Student: The site on 2-isopropylmalate synthase is crowded with positively charged arginines, with greasy side chains exposed among them. How does a small helical binder satisfy both kinds of chemistry?

The target sequence is: MKFRSQVEPPEPMRGLEVPPEVVAALGGGARPPVTITVNGHSWKSRVAILRGRHLLGLSIANRRAAGVEIGEEVEVELELDTEPRVVAEPPDFARALDDDPLARAAYDDLTQSRKREHVRAVESAKKPETRRRRIEKVIATLRG

The starting binder, 75 residues long, is: QKEEEKEEEEEAEEQFYEYMLEEYEQELEELEQGPGPPSQELKRLLEQEMRELKREYRKFKKELEKRRKRKKKKQ

The predicted pose of the binder on its target:
């Protein structure tokens, strides 16, 4: 998917805004993992949402590699990232998430840091009963 | 209901900052773990951008606390 976006200043962040129709057309949900290409330079990221805006981060490293400056309008190419960096899900936790589509969607939208916290809480349980209760608690929290 | 929607919006904005900071943390890890010696200048600039974003996140958290205090006074 291709679109044009202006490289934004620090507020709210250095980045690119993605039109909502482009996010929908990717078919990977509201916050899909993506590969971004600008001026032949590609990097991996995830679509983030702030007050209804879909945003991509564009660090100084990627700006230099792409040869772009803040304030410049650029053509952006997005593709779903089929091999994103992931937090390993314990099989029982993964099954519980998959059995609850709302919880699965909410979990997939979490940062890696928050995902690691949930996985650690589940894995730190020494008894199976405690582990099951922690999984159920995480599912309930994710649903609302 | 309306209160829950506002709390969800505040949580979403907090999640936005955490996503962006995680992106910087991953870029720093990849820079240090990549083949060849990492650029010290690029590392410093990435760390600077991350610190700037952390500053914005702290401002957001302070504004959130002010909104909570104002809501308590109105009650």
């Amino acid at each position: 998917m291709k679109f044009r976006s202006q490289v934004e200043p620090p507020e709210p962040m250095r980045g690119l805004e993605v039109p909502p129709e482009v996010v929908a057309a990717l078919g990977g949900g509201a916050r899909p993992p993506v590969t971004i290409t600008v001026n032949g330079h590609s990097w991996k990221s995830r679509v983030a949402i702030l007050r209804g805006r879909h945003l991509l981060g564009l660090s100084i490293a990627n700006r230099r590699a792409a040869g772009v400056e803040i304030g410049e309008e650029v053509e952006v190419e997005l593709e779903l990232d089929t091999e994103p960096r992931v937090v390993a899900e314990p099989p029982d936790f993964a099954r519980a998430l998959d059995d609850d589509p709302l919880a699965r969607a909410a979990y997939d939208d979490l940062t890696q840091s928050r995902k690691r916290e949930h996985v650690r809480a589940v894995e730190s349980a020494k008894k199976p009963e405690t582990r099951r209760r922690r999984i159920e608690k995480v599912i309930a929290t994710l649903r609302g | 209901q309306k209160e829950e929607e506002k709390e969800e919006e505040e949580e979403a904005e907090e999640q936005f900052y955490e996503y962006m900071l995680e992106e910087y943390e991953q870029e720093l890890e990849e820079l240090e773990q990549g083949p060849g010696p990492p650029s010290q200048e690029l590392k410093r600039l990435l760390e600077q951008e991350m610190r700037e974003l952390k500053r914005e996140y702290r401002k957001f958290k302070k504004e959130l606390e002010k909104r909570r205090k104002r809501k308590k006074k109105k009650q």

Tutor: Carboxylates can pair with arginines and nonpolar groups can cover greasy patches, but each has to fit its surroundings. All structures and binding outcomes here are computed predictions, not measurements. Each design is compared with the template, the best binder so far.

Student: Assume Y24L is introduced in the binder's first helix. Is binding predicted to drop?

Tutor: Yes, it is predicted to drop. Y24 rests against S59 in a target loop. Leucine touches the target's M13 instead, while the binder's F16 loses its own contact with M13. The aromatic ring may suit this space better than a branched side chain. The template keeps Y24.

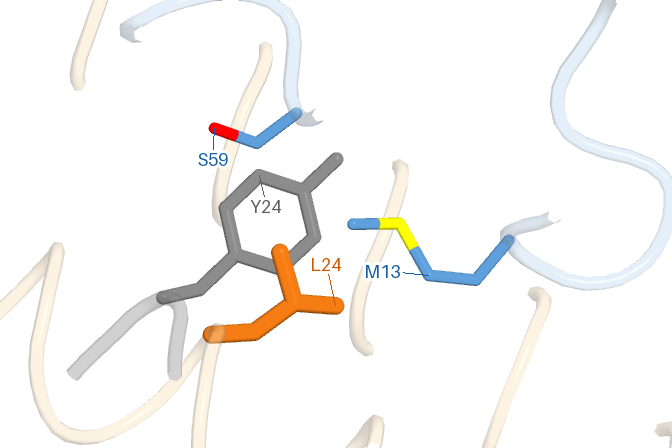
Y24L beside target M13 and S59, with the old side chain gray, the new one orange and target residues blue. Here and below, any dashes link polar atoms that lie close in one sampled model; the text follows the consensus of the predictions, so the two can differ.

Student: What is the binding consequence of L45W, in the second helix?

Tutor: Greatly reduced binding is predicted. The binder's L45 lies against I60 on a target helix, and with tryptophan there the complex has no reliable placement. The large ring probably cannot fit where leucine does. L45 stays.

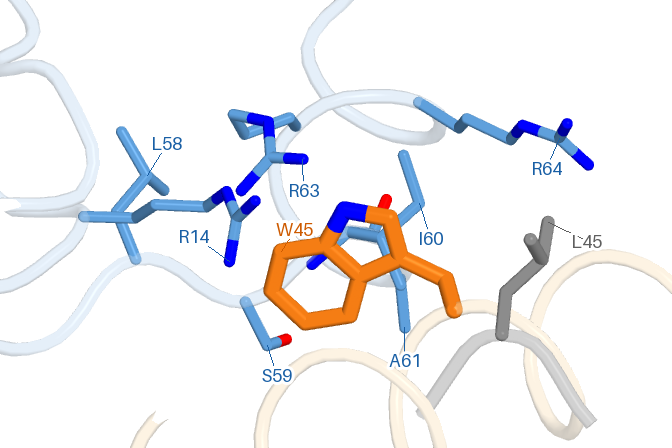
L45W laid onto the template's pose, near target S59, I60, A61 and R64.

Student: How do you evaluate E13N with E27D, both in the first helix?

Tutor: They have no discernible effect on predicted affinity. Binder position 13 still touches the target's L50, but trades a salt bridge with R51 for a hydrogen bond to its backbone. D27 keeps the hydrogen bond to target S59 and loses the one to N62, while binder L42 gains contact with I60. These exchanges may balance out. Neither mutation is kept.

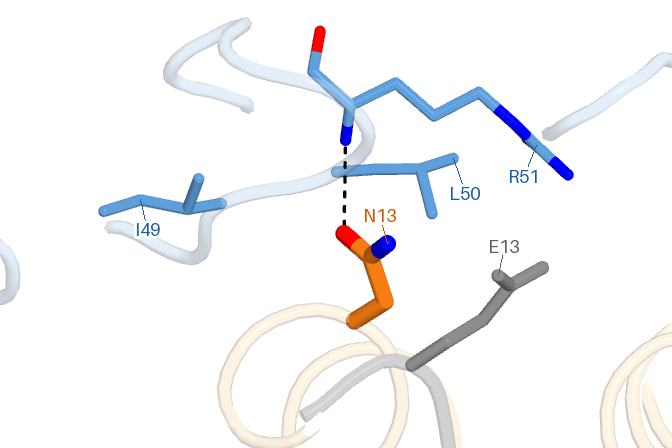
E13N with target I49, L50 and R51.

Student: Tell me what M20N does to affinity.

Tutor: It raises predicted affinity. Methionine and asparagine both touch the target's M13 from the first helix, and the binder's E23 actually loses its hydrogen bond and contact with target S45. The contacts therefore don't explain the gain. M20N joins the template.

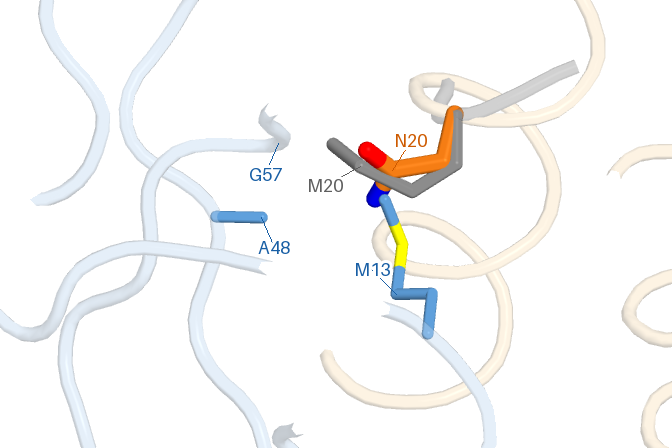
M20N with target M13, A48 and G57.

Student: Suppose the second helix carries E49V. Should we expect weaker binding?

Tutor: Yes, predicted binding is far weaker. The binder's E49 lies against target I60, hydrogen bonds to its backbone and forms a salt bridge with R63. Valine is short and can make neither polar interaction, which may be why the variant has no dependable docking position. E49 stays.

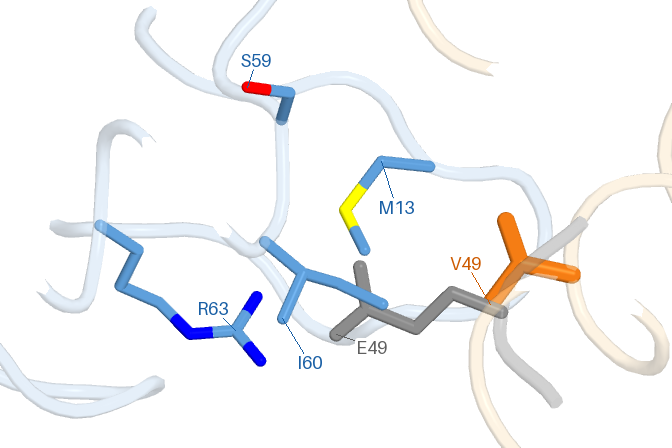
E49V with target M13, S59, I60 and R63.

Student: Summarise the consequence of E41D together with L42A.

Tutor: Sharply reduced binding is predicted. In the template's second helix, E41 pairs with target R64, and L42 covers I60 and A61. With both shortened, the binder cannot be placed with confidence. Lost reach to the arginine, lost nonpolar cover or both could be responsible. Neither mutation is kept.

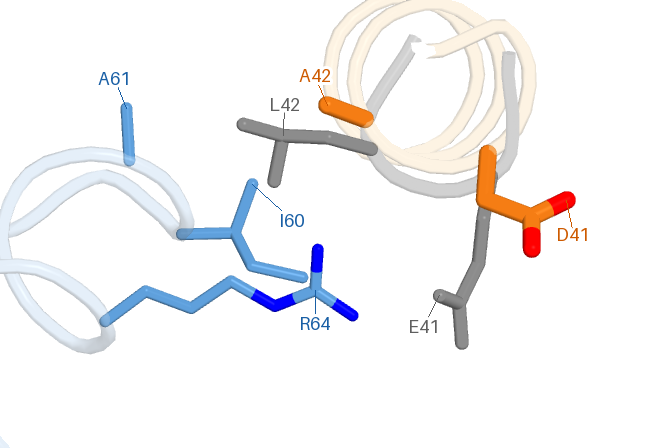
L42A and E41D with target I60, A61 and R64.

Student: What is the effect of E49Q on affinity?

Tutor: Predicted affinity decreases greatly. Glutamine keeps the contact and backbone hydrogen bond with target I60 and also touches R14, but the salt bridge to R63 is gone. Since the two side chains are nearly the same shape, the negative charge appears to be what matters. The template keeps glutamate.

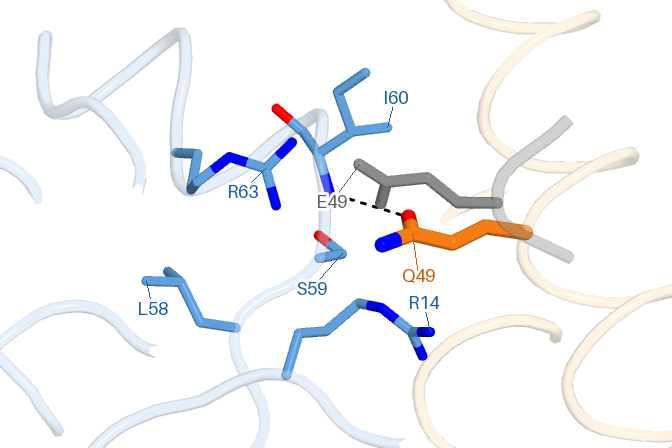
E49Q with target R14, S59, I60 and R63.

Student: What does F16H do, in the first helix?

Tutor: It lowers predicted affinity. The binder's F16 sits in a nonpolar patch formed by target M13 and the strand residues A48, L50 and L55. Histidine keeps all but L55, and binder E23 regains contact with S45. A smaller, more polar ring probably covers this greasy surface less well. F16 stays.

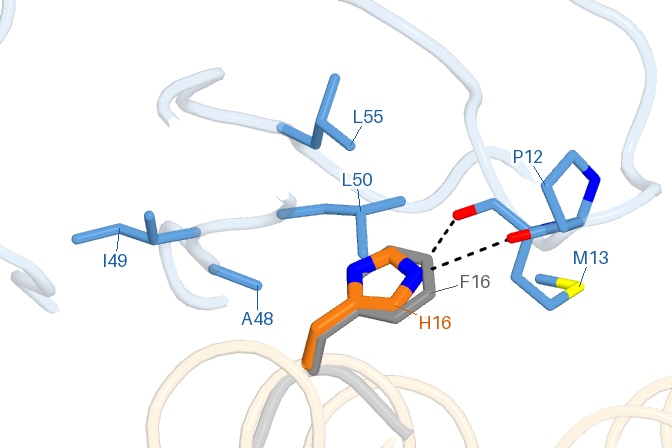
F16H with target M13, A48, L50 and L55.

Student: Assume F16Y instead. Is binding predicted to drop?

Tutor: No, it is predicted to stay about level. Tyrosine also touches M13, A48 and L50 without L55, but it hydrogen bonds to the backbone of target P12, and binder E52 gains a salt bridge with R14. Losing L55 is thus not decisive, and a six-membered aromatic ring may be what the patch favors. The template is unchanged.

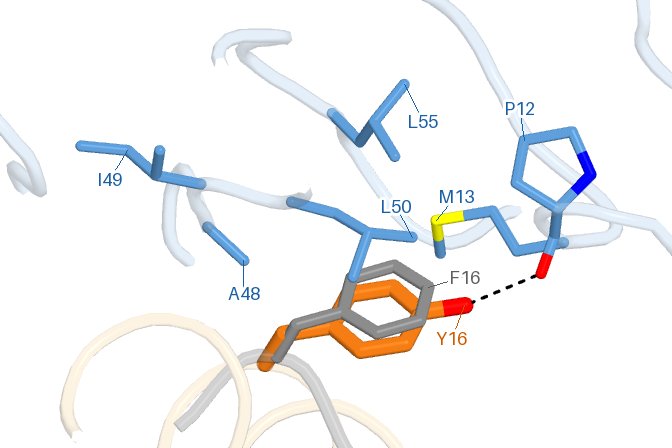
F16Y with target P12, M13, A48, L50 and L55.

Student: What follows for binding from E13D with L53M?

Tutor: Predicted binding is essentially unaltered. The binder's D13 touches target L50 and R51, with a hydrogen bond to the R51 backbone replacing the salt bridge. In the second helix, M53 loses leucine's contact with target M13. Elsewhere, binder Y17 meets L50 and E52 pairs with R14. The R51 salt bridge again looks replaceable, but neither mutation is adopted.

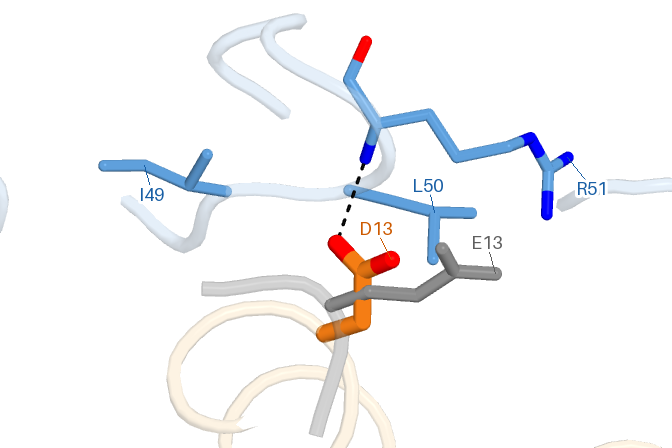
E13D with target I49, L50 and R51.

Student: Evaluate A12D with E22D, both in the first helix.

Tutor: Predicted affinity increases. The binder's D12 keeps alanine's contact with target I49 and adds a salt bridge to R31. D22 still touches target S113, but gives up its hydrogen bond there and pairs with R116. Binder E52 also pairs with R14. Better pairing with arginines is a plausible reason, though neither mutation can be credited alone. Both join M20N in the template.

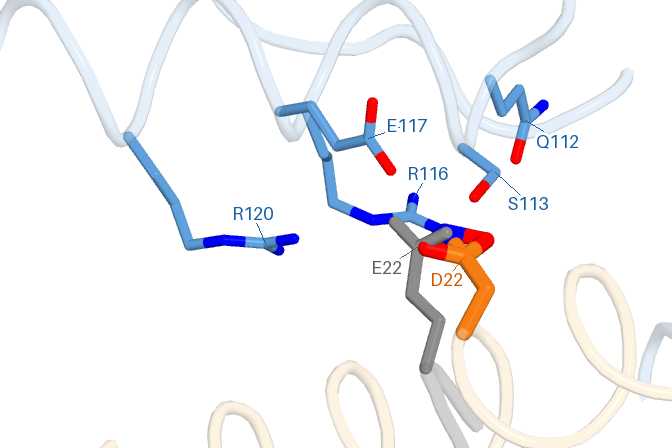
E22D with target Q112, S113, R116 and R120.

Student: Tell me what E27N does to affinity.

Tutor: It leaves predicted affinity about the same. Asparagine keeps the hydrogen bond to target S59, loses the one to N62 and touches A61. Binder D22 loses its bridge to R116, while E18 meets target T111, and Y19 touches V47 and hydrogen bonds to R46. Position 27 seems not to need a charge. The template retains E27.

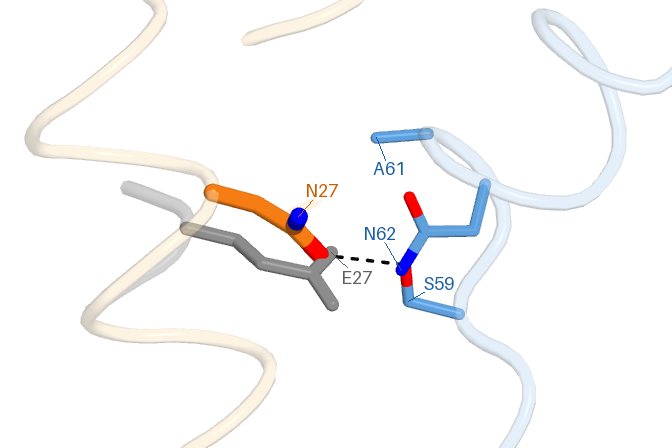
E27N with target S59, A61 and N62.

Student: Suppose E49Q is made in this newer template. Is binding expected to fall?

Tutor: Yes, it is predicted to fall steeply. Here the binder's E49 forms salt bridges with both R14 and R63 of the target. Glutamine keeps only the interactions with I60, and the D22–R116 and E52–R14 bridges between binder and target also disappear. A neutral amide seems a poor substitute between these arginines, so E49 stays.

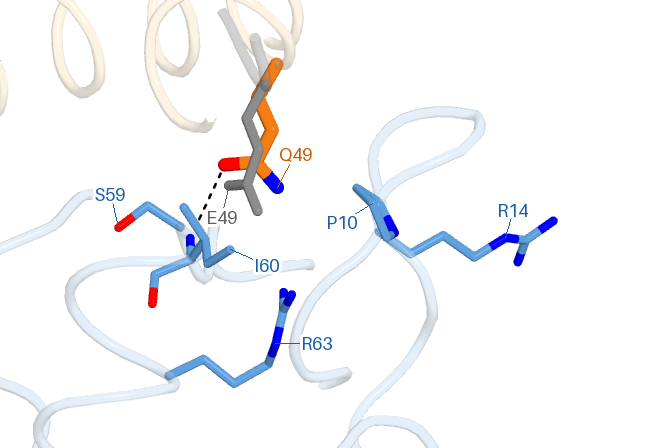
E49Q with target R14, S59, I60 and R63.

Student: Summarise the consequence of E18L with E27Y.

Tutor: Much weaker binding is predicted. In the template's first helix, E18 pairs with target R114, and E27 hydrogen bonds to S59 and N62. The variant has no trustworthy bound arrangement. Leucine cannot form a salt bridge, and tyrosine may be too bulky where smaller polar residues fit, but their effects cannot be separated. Both are dropped.

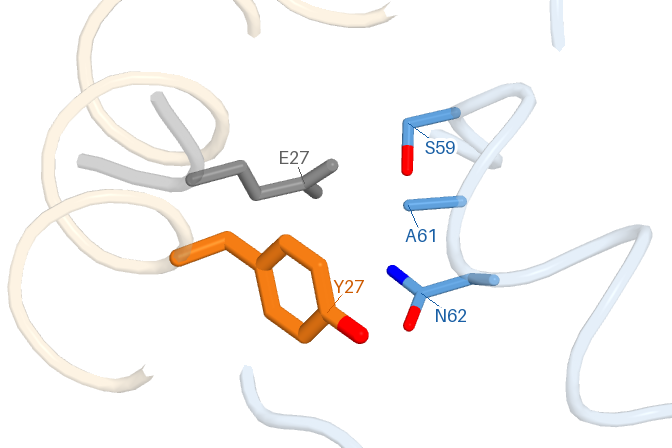
E27Y with target S59, A61 and N62.

Student: How does E49Q combined with K73A affect affinity?

Tutor: Predicted affinity decreases greatly. Binder position 73, near the end of the second helix, makes no lasting target contact as lysine or alanine. Q49 again holds I60 without the salt bridges to R14 and R63. Binder F16 and N20 also lose target M13, and E52 loses R14. E49Q alone is enough for a loss this large. The template stands.

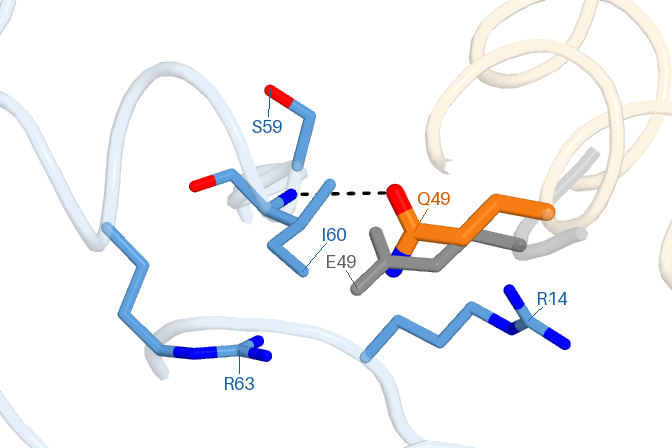
E49Q with target R14, S59, I60 and R63.

Student: What do E23Q and L53M do together?

Tutor: They leave predicted affinity roughly unchanged. In the first helix, Q23 exchanges glutamate's contact with target S45 for a hydrogen bond to the backbone of K44 on the same strand. Binder L53 only grazes target P12 and M13, and methionine only grazes M13. Both positions appear tolerant, and neither mutation is kept.

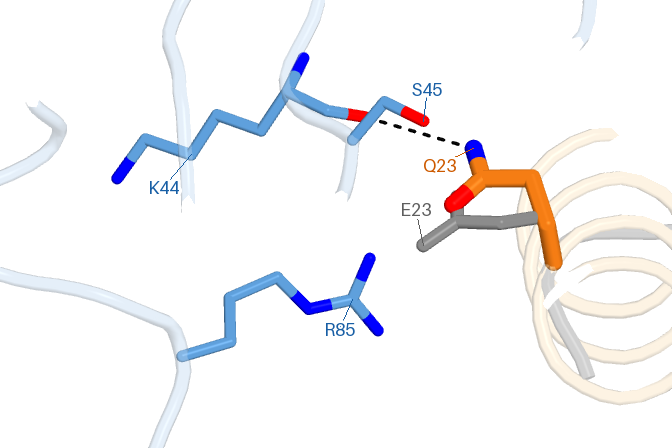
E23Q with target K44, S45 and R85.

Student: Assume L45E and E49Q are introduced together. Is binding predicted to drop?

Tutor: Yes, a large drop is predicted. The binder's E45 still touches target I60 and gains a salt bridge with R64, and Y24 gains contact with M13. However, Q49 keeps only its interactions with I60, losing R14 and R63, and E52 also loses R14. A carboxylate one helical turn away apparently cannot replace the one at 49, although the effect of L45E alone is unknown. Neither mutation is kept.

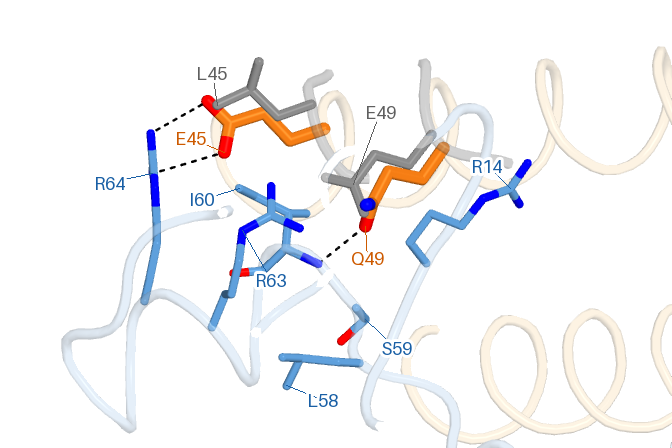
E49Q and L45E with target R14, I60, R63 and R64.

Student: Which design comes out best overall?

Tutor: The template carrying A12D, M20N and E22D. It is predicted to bind better than the starting binder, and its interface is modelled with confidence.

Its sequence is: QKEEEKEEEEEDEEQFYEYNLDEYEQELEELEQGPGPPSQELKRLLEQEMRELKREYRKFKKELEKRRKRKKKKQ

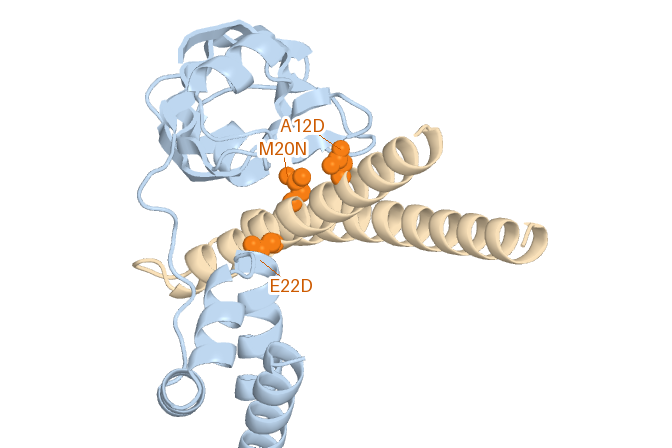
The final complex, with the target pale blue, the binder pale orange and side chains that differ from the start as orange spheres.

Student: So what does this target want from a binder?

Tutor: The predictions favor carboxylates facing its arginines, alongside well-fitted nonpolar contacts. The clearest case is binder E49, which meets target R14, R63 and the I60 backbone. Around it, L42, L45 and L46 cover the I60 and A61 patch, and E41 pairs with R64.

On the first helix, they favor phenylalanine or tyrosine at 16 for the patch around target M13, A48 and L50, tyrosine over leucine at 24, and asparagine over methionine at 20. Aspartates at 12 and 22 are favored as a pair, facing R31 and R116. Binder positions 13, 23 and 27 accept the similar polar residues tried, and 53 accepts methionine.

The predictions argue most strongly against removing the charge at 49, putting tryptophan at 45, shortening 41 and 42 together, or combining E18L with E27Y. They also disfavor histidine at 16.